Interviewer: What chemical problem does this site pose?

Designer: The target, bacterial L-rhamnose mutarotase, has a pocket that mixes greasy side chains with hydrogen-bonding groups, beside an alanine-rich helix and several charged residues. A binder has to suit all of these surfaces. The structures here are computed, so every effect on binding is a prediction, not a measurement.

Interviewer: The target sequence is: MKAPMKAPMKVQRFATVIRLRPEKEAEYRALHSAVWPDVLAALKRANIGNYSIFLRDGLLFSYLEYTGTDYAADTAAIAADAVSREWWALTDPCQRPLDTAAEGQRWAPAEEIFHLD

The starting minibinder is: DDDDDDDERYKKIEKLRDIIVKIYEKYKKKNPDKVNYKDFKKFMKKRLNKEDLKKAEILIDSYFSPL

Here is the predicted structure of the unmutated complex.
């Protein structure tokens, strides 16, 4: 009786928003046409998948799914990854945090108000 | 003026990221087998004041869109 059934895979969904500087749109699109393999590897090590970035009206919307067990540790590991830091040196100037972003926040989290499997 | 605010916010975030990275690298060197956020937070508490720790946790928590 104690877990006789296969449990569904636990997936956490994260949506975040940041502004794209309009004069940097072409550069941002070019960067994302060929994301560096070592950056992609860092994402995979952090248990990130189904990761998309959408652009509308000067806003970047990120959606990703996290399948790990220690989100904050995986986030801290990404933040410290050397190749990822080199990547952000190119993408950070293309972006501006929302005016409503908290102090210290880059991408602002968006609340999930509906989900359908 | 809005551009000046954005540049200043950028620099503050970049500086905080560098601080977190340095602390994480020291933590990882001392704890090579297993990374655990609860333990990493304790490690940060020894090196950051209350205000900086709060900012670091906000950045770590919301920096999960790394592209």
């Amino acid at each position: 009786m104690k877990a006789p059934m296969k449990a569904p895979m636990k997936v956490q969904r994260f949506a975040t928003v940041i502004r794209l500087r309009p004069e940097k749109e072409a550069e941002y699109r070019a960067l994302h046409s060929a994301v560096w393999p070592d950056v992609l590897a860092a994402l995979k090590r952090a248990n990130i998948g189904n990761y998309s970035i959408f652009l509308r009206d000067g806003l970047l919307f990120s959606y990703l799914e996290y399948t790990g067990t220690d989100y904050a540790a995986d986030t801290a590991a990404i933040a410290a990854d050397a190749v990822s830091r080199e990547w952000w040196a190119l993408t950070d100037p293309c972006q501006r945090p929302l005016d409503t972003a908290a102090e210290g926040q880059r991408w602002a989290p968006a609340e999930e108000i509906f989900h359908l499997d | 003026d809005d551009d000046d605010d954005d540049d200043e916010r950028y620099k503050k975030i970049e500086k905080l990221r560098d601080i977190i990275v340095k602390i994480y690298e020291k933590y990882k060197k001392k704890n090579p087998d297993k990374v655990n956020y609860k333990d990493f937070k304790k490690f940060m508490k020894k090196r950051l004041n209350k205000e900086d720790l709060k900012k670091a946790e906000i950045l770590i928590d919301s920096y999960f869109s790394p592209l």

What does D61L do in the binder's third helix?

Designer: D61 makes a backbone hydrogen bond with target Y71. The variant ranks higher and becomes the running best. Leucine rests against target Y71 and A72, which probably suit a nonpolar neighbor better than a carboxylate.

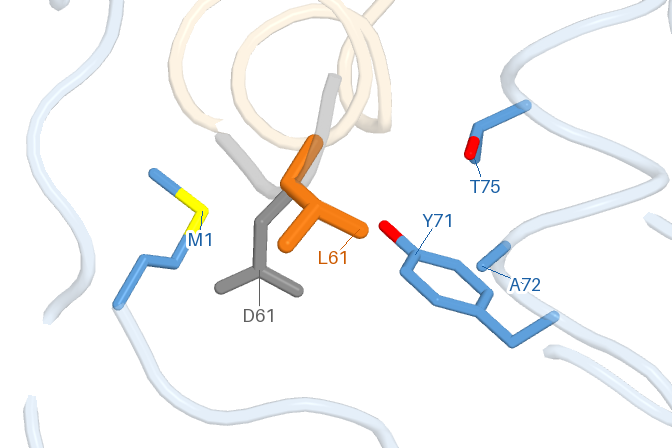
D61L near target Y71, A72 and T75, with the old side chain gray, the new one orange and target residues blue. Here and below, any dashes link polar atoms that lie close in one sampled model; the description keeps to bonds found in a majority of the models.

Interviewer: And R9Y, in the first helix?

Designer: R9 grazes target P97. Predicted binding is essentially unchanged, so arginine stays. Tyrosine only skims target G104, Q105 and R106, apparently trading one marginal contact for another, although binder Y10 gains hydrogen bonds.

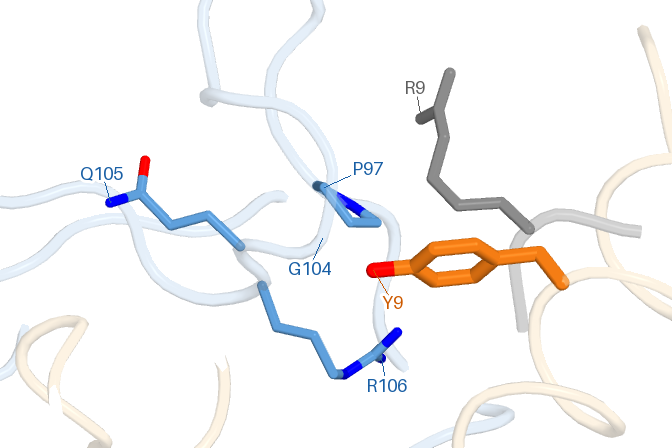
R9Y with target P97, G104, Q105 and R106.

Interviewer: What about R9L, Y37I and Y63W together?

Designer: R9 lies by target P97. Y37, in the second helix, contacts target A72 and A73 and has a backbone hydrogen bond with D70, while Y63, in the tail loop, meets target W88. This variant ranks far lower and is dropped. It cannot be placed reliably on the target, so no contacts explain the loss or single out a change.

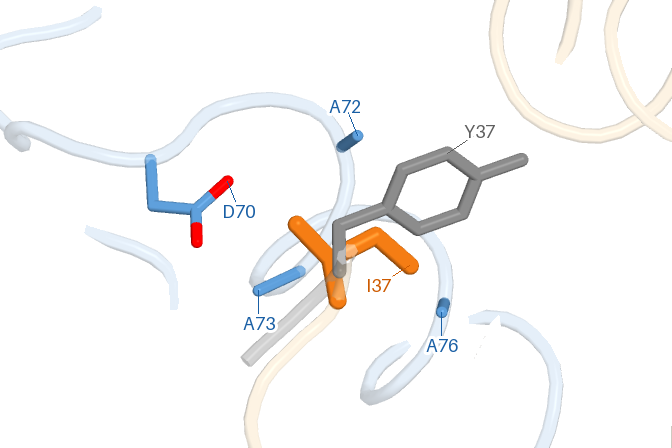
Y37I with target D70, A72, A73 and A76.

Interviewer: How does R17A fare?

Designer: R17, in the first helix, lies against target R85 and W88 and forms a salt bridge with D92, but sits near the positive R106. The ranking holds about level, and R17 stays. Alanine makes no lasting contact; perhaps lost attraction and relieved repulsion cancel.

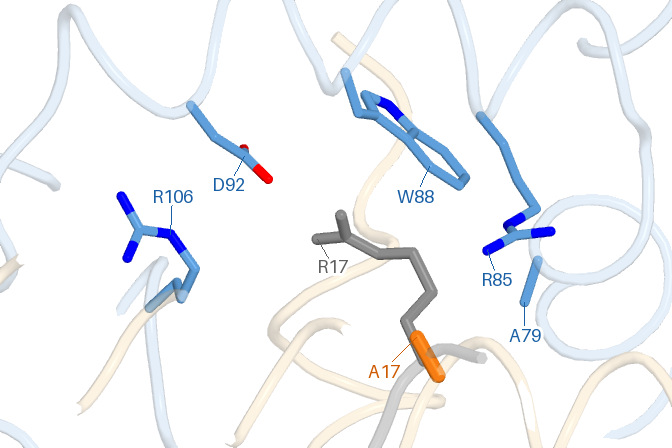
R17A with target R85, W88, D92 and R106.

Interviewer: What happens with I13F and P66F?

Designer: I13, in the first helix, touches target R106. P66, in the tail, sits among target L43, Y51, I78 and W88. Predicted binding is improved, and both changes carry forward. F13 still meets R106, while F66 keeps proline's partners, reaches target I48, L64 and T75, and adds a backbone hydrogen bond with Y51. A better-filled pocket is a plausible reason, though neither change is tested alone.

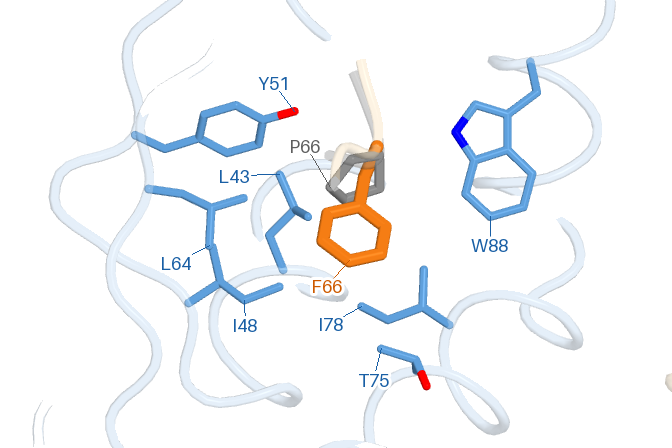
P66F with target L43, I48, Y51, L64, T75, I78 and W88.

Interviewer: And V21L, I58S and L67Q?

Designer: V21, in the first helix, contacts target A80 and R85, and I58, in the third, brushes target E103 and G104. The terminal L67 nestles against target L43, Y51, I53 and W87. The variant ranks lower and is set aside. L21 shifts from A80 to A79, and S58 hydrogen-bonds to target Q105. Q67 gains hydrogen bonds to target W87 and W88 but loses I53 and a backbone hydrogen bond with Y28. Burying a polar amide may cost more than it returns, but the other changes could also contribute.

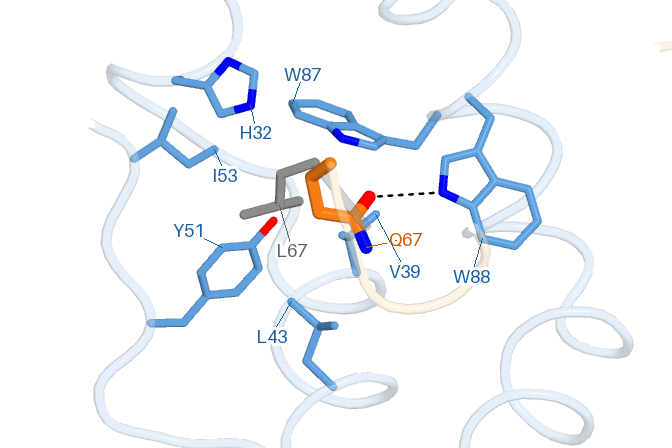
L67Q with target H32, L43, Y51, I53, W87 and W88.

Interviewer: What about V21A alone?

Designer: Valine, again, lies against target A80 and R85. Alanine ranks higher and joins the running best. It keeps both partners, while binder R17 regains contact with target W88 and binder D18 forms a salt bridge with R85. The smaller side chain probably lets the helix settle more comfortably.

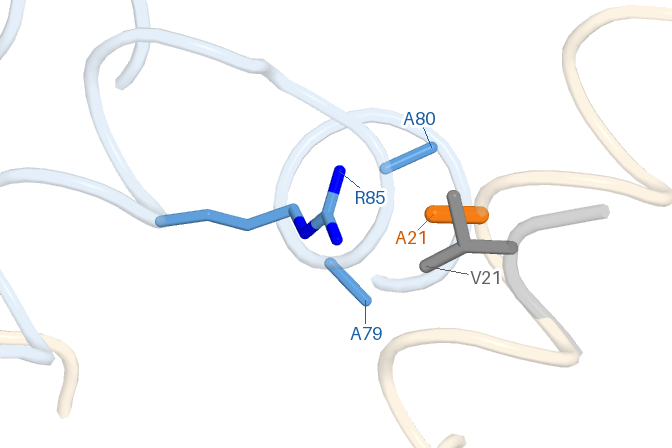
V21A with target A79, A80 and R85.

Interviewer: And E25W, a turn farther along?

Designer: E25 just reaches target A80. Predicted binding stays about the same, so the change is not kept. Tryptophan leans on A80 and hydrogen-bonds to its backbone, but binder Y63 loses target T75 and A79, which may offset that.

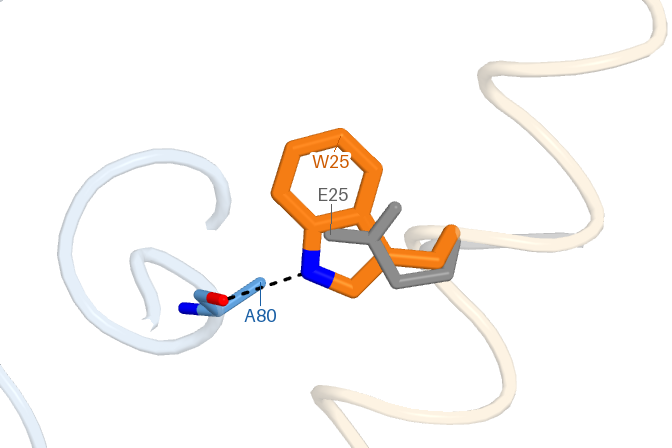
E25W with target A80.

Interviewer: How do E25N, I60L and Y63F fare together?

Designer: E25 grazes target A80, and I60, in the third helix, contacts target A72 and A76. Y63 lies against target T75, A79 and W88. The combination ranks higher, and all are kept. N25 remains peripheral, L60 adds packing against T75, and F63 retains tyrosine's contacts. A better leucine fit or the removal of a hydroxyl from nonpolar surroundings could help, but the credit cannot be divided.

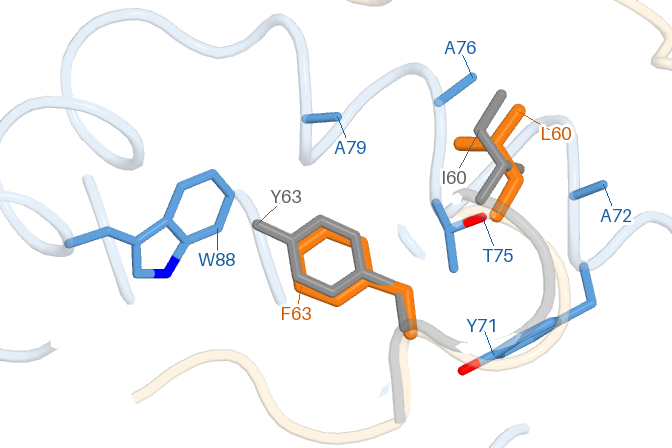
Y63F and I60L with target Y71, A72, T75, A76, A79 and W88.

Interviewer: What does K30I do?

Designer: K30, in the first helix, has no stable contact with the target. The ranking hardly moves, and lysine stays. Isoleucine makes none either, which is presumably why.

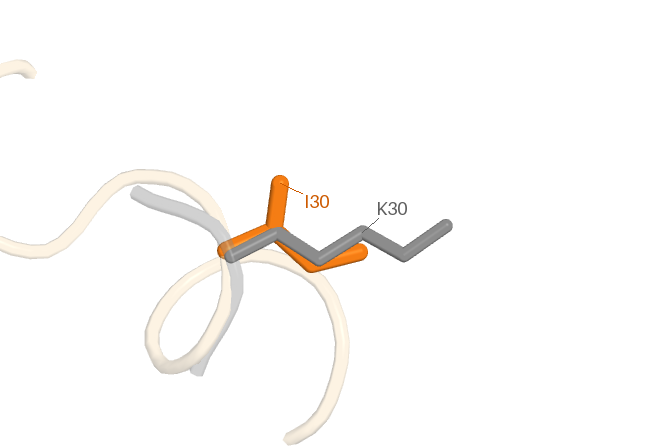
K30I, with no target residue near enough to draw.

Interviewer: And A21I with N25K?

Designer: A21 rests on target A80, which N25 only brushes. Predicted binding is greatly reduced, and both changes are discarded. I21 contacts target A79, A80 and R85. Along the same helix, binder D6 loses its salt bridge to target R96, and binder Y10 and F13 stop packing against target D92 and R106, respectively. Bulk at position 21 may displace the helix, consistent with V21A, though the lysine could share the blame.

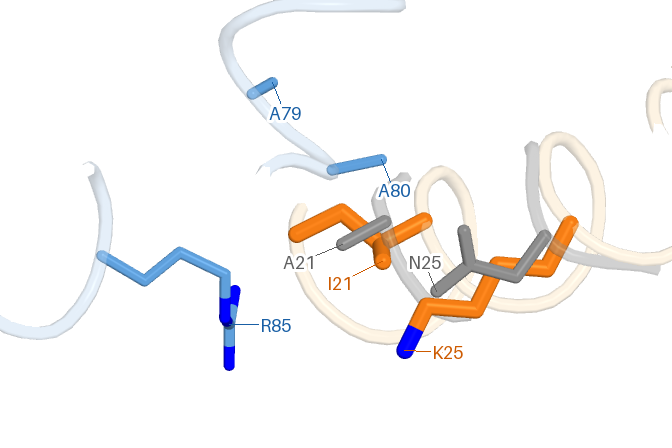
A21I and N25K with target A79, A80 and R85.

Interviewer: What about N49S?

Designer: N49 sits in a binder loop with no regular target partner. This variant ranks about level and is not adopted. Serine likewise seems to stay outside the interface.

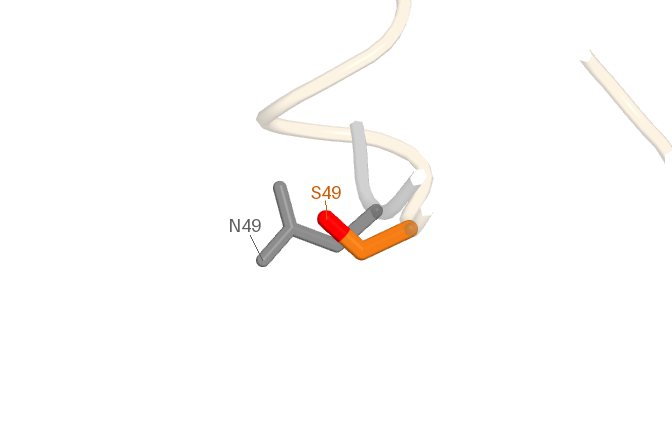
N49S, with no target residue near enough to draw.

Interviewer: How does the pocket take F66W?

Designer: F66 contacts target L43, I48, Y51, L64, T75, I78 and W88. Predicted binding is about unchanged, so phenylalanine remains. Tryptophan preserves the backbone hydrogen bonds but no longer packs against Y51 or T75. The larger ring appears to be tolerated without fitting better.

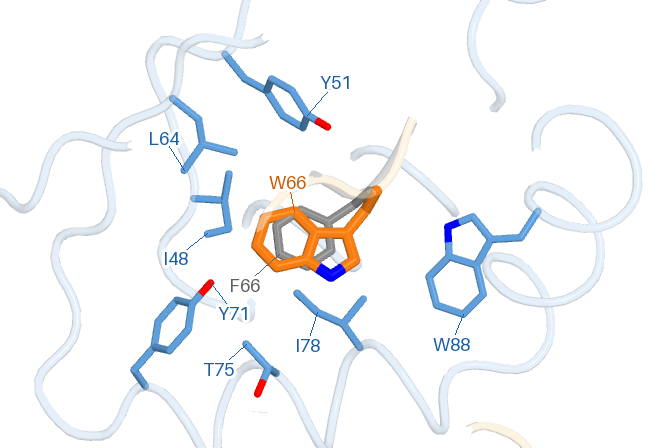
F66W with target I48, Y51, L64, T75, I78 and W88.

Interviewer: And K26M?

Designer: K26, in the first helix, does not steadily engage the target. The variant ranks alongside the running best, which stands. Methionine finds no partner either, so the interface probably feels little difference.

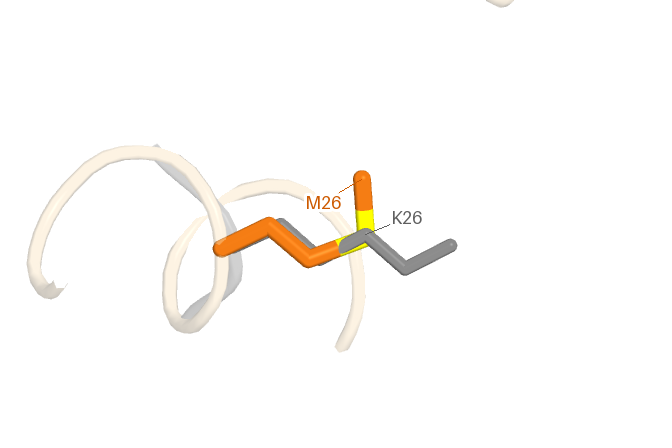
K26M, with no target residue near enough to draw.

Interviewer: What comes of R9V with V35A?

Designer: R9 now lies against target P97, and binder V35, in a loop, skims target D70 and A73. The pair ranks far lower and is rejected. V9 has no lasting target contact, while A35 skims the same residues. These small differences do not explain so large a drop. Valine's low helix propensity might matter, but neither change is isolated.

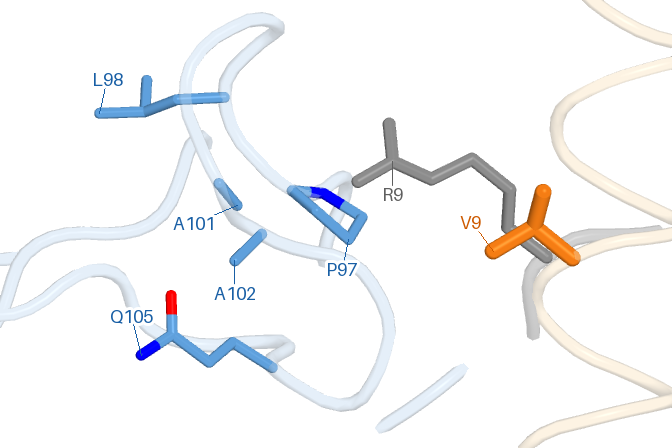
R9V with target P97, L98, A101, A102 and Q105.

Interviewer: And D33G, N36T and L61K?

Designer: Of the loop residues, D33 has no steady partner and N36 lightly touches target D70 and A73. L61 by now only grazes target Y71 and A72. Predicted binding is improved, making this the running best. The new residues are just as peripheral, although binder R9 gains a hydrogen bond to the backbone of target A102. The contacts offer no clear cause; loop shape or charge may be involved.

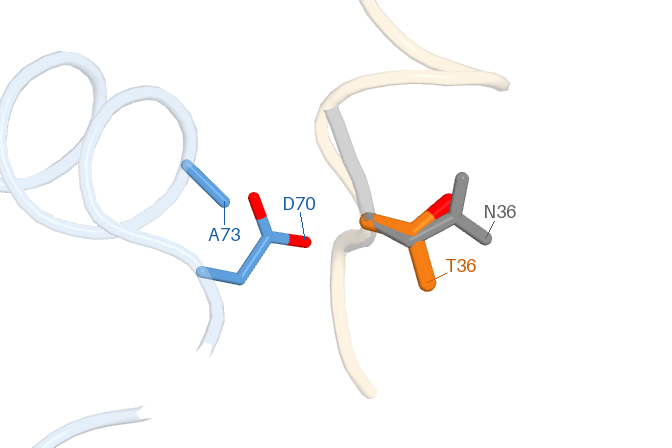
N36T with target D70 and A73.

Interviewer: What about F13L with T36N?

Designer: F13 lies against target R106, and T36 brushes target D70 and A73. The variant ranks lower, so neither change is kept. L13 and N36 have the same partners, but binder D6 switches its salt bridge from target R96 to R21, and binder R9 and Y10 lose hydrogen bonds to target A102 and D92. An aromatic ring against arginine may position the helix better, though the loop reversal could matter too.

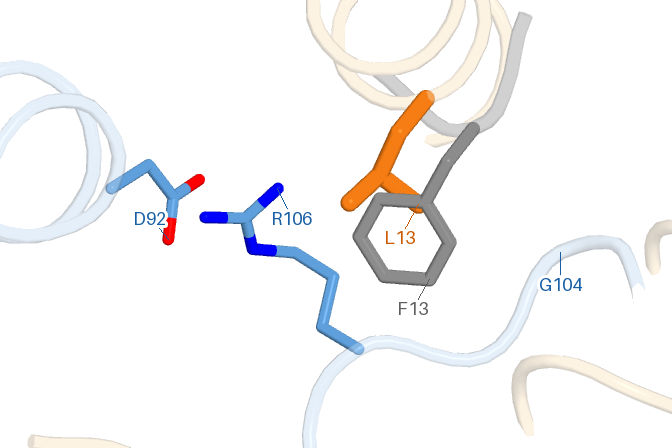
F13L with target D92, G104 and R106.

Interviewer: Which design is best overall?

Designer: The one carrying I13F, V21A, E25N, D33G, N36T, I60L, D61K, Y63F and P66F. It ranks far higher than the start, and its interface is predicted with confidence.

Its sequence is: DDDDDDDERYKKFEKLRDIIAKIYNKYKKKNPGKVTYKDFKKFMKKRLNKEDLKKAEILLKSFFSFL

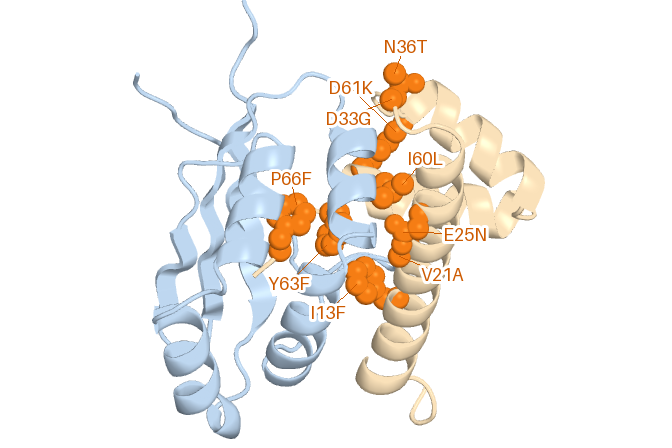
The final complex, with the target pale blue, the binder pale orange and side chains that differ from the start as orange spheres.

Interviewer: So what does this target want from a binder?

Designer: The predictions favor a largely hydrophobic tail in the pocket: phenylalanines at 63, 64 and 66 and leucine at 67, with backbone hydrogen bonds to target Y28, H32, Y51 and W88. Binder Y24, Y37, F40 and L60 cover the alanine-rich helix with aromatic and aliphatic side chains.

Along the binder's first helix, they favor a small residue at 21 and, less certainly, an aromatic one at 13 against target R106. Binder D6, R17 and D18 pair with target R96, D92 and R85, though R17 appears dispensable.

They argue against bulk at 21 and aspartate at 61. Glutamine at 67 and leucine or valine at 9 are suspect, but appear only alongside other changes. Tryptophan at 25 or 66 brings no predicted gain, nor do the changes tried at 26, 30 and 49.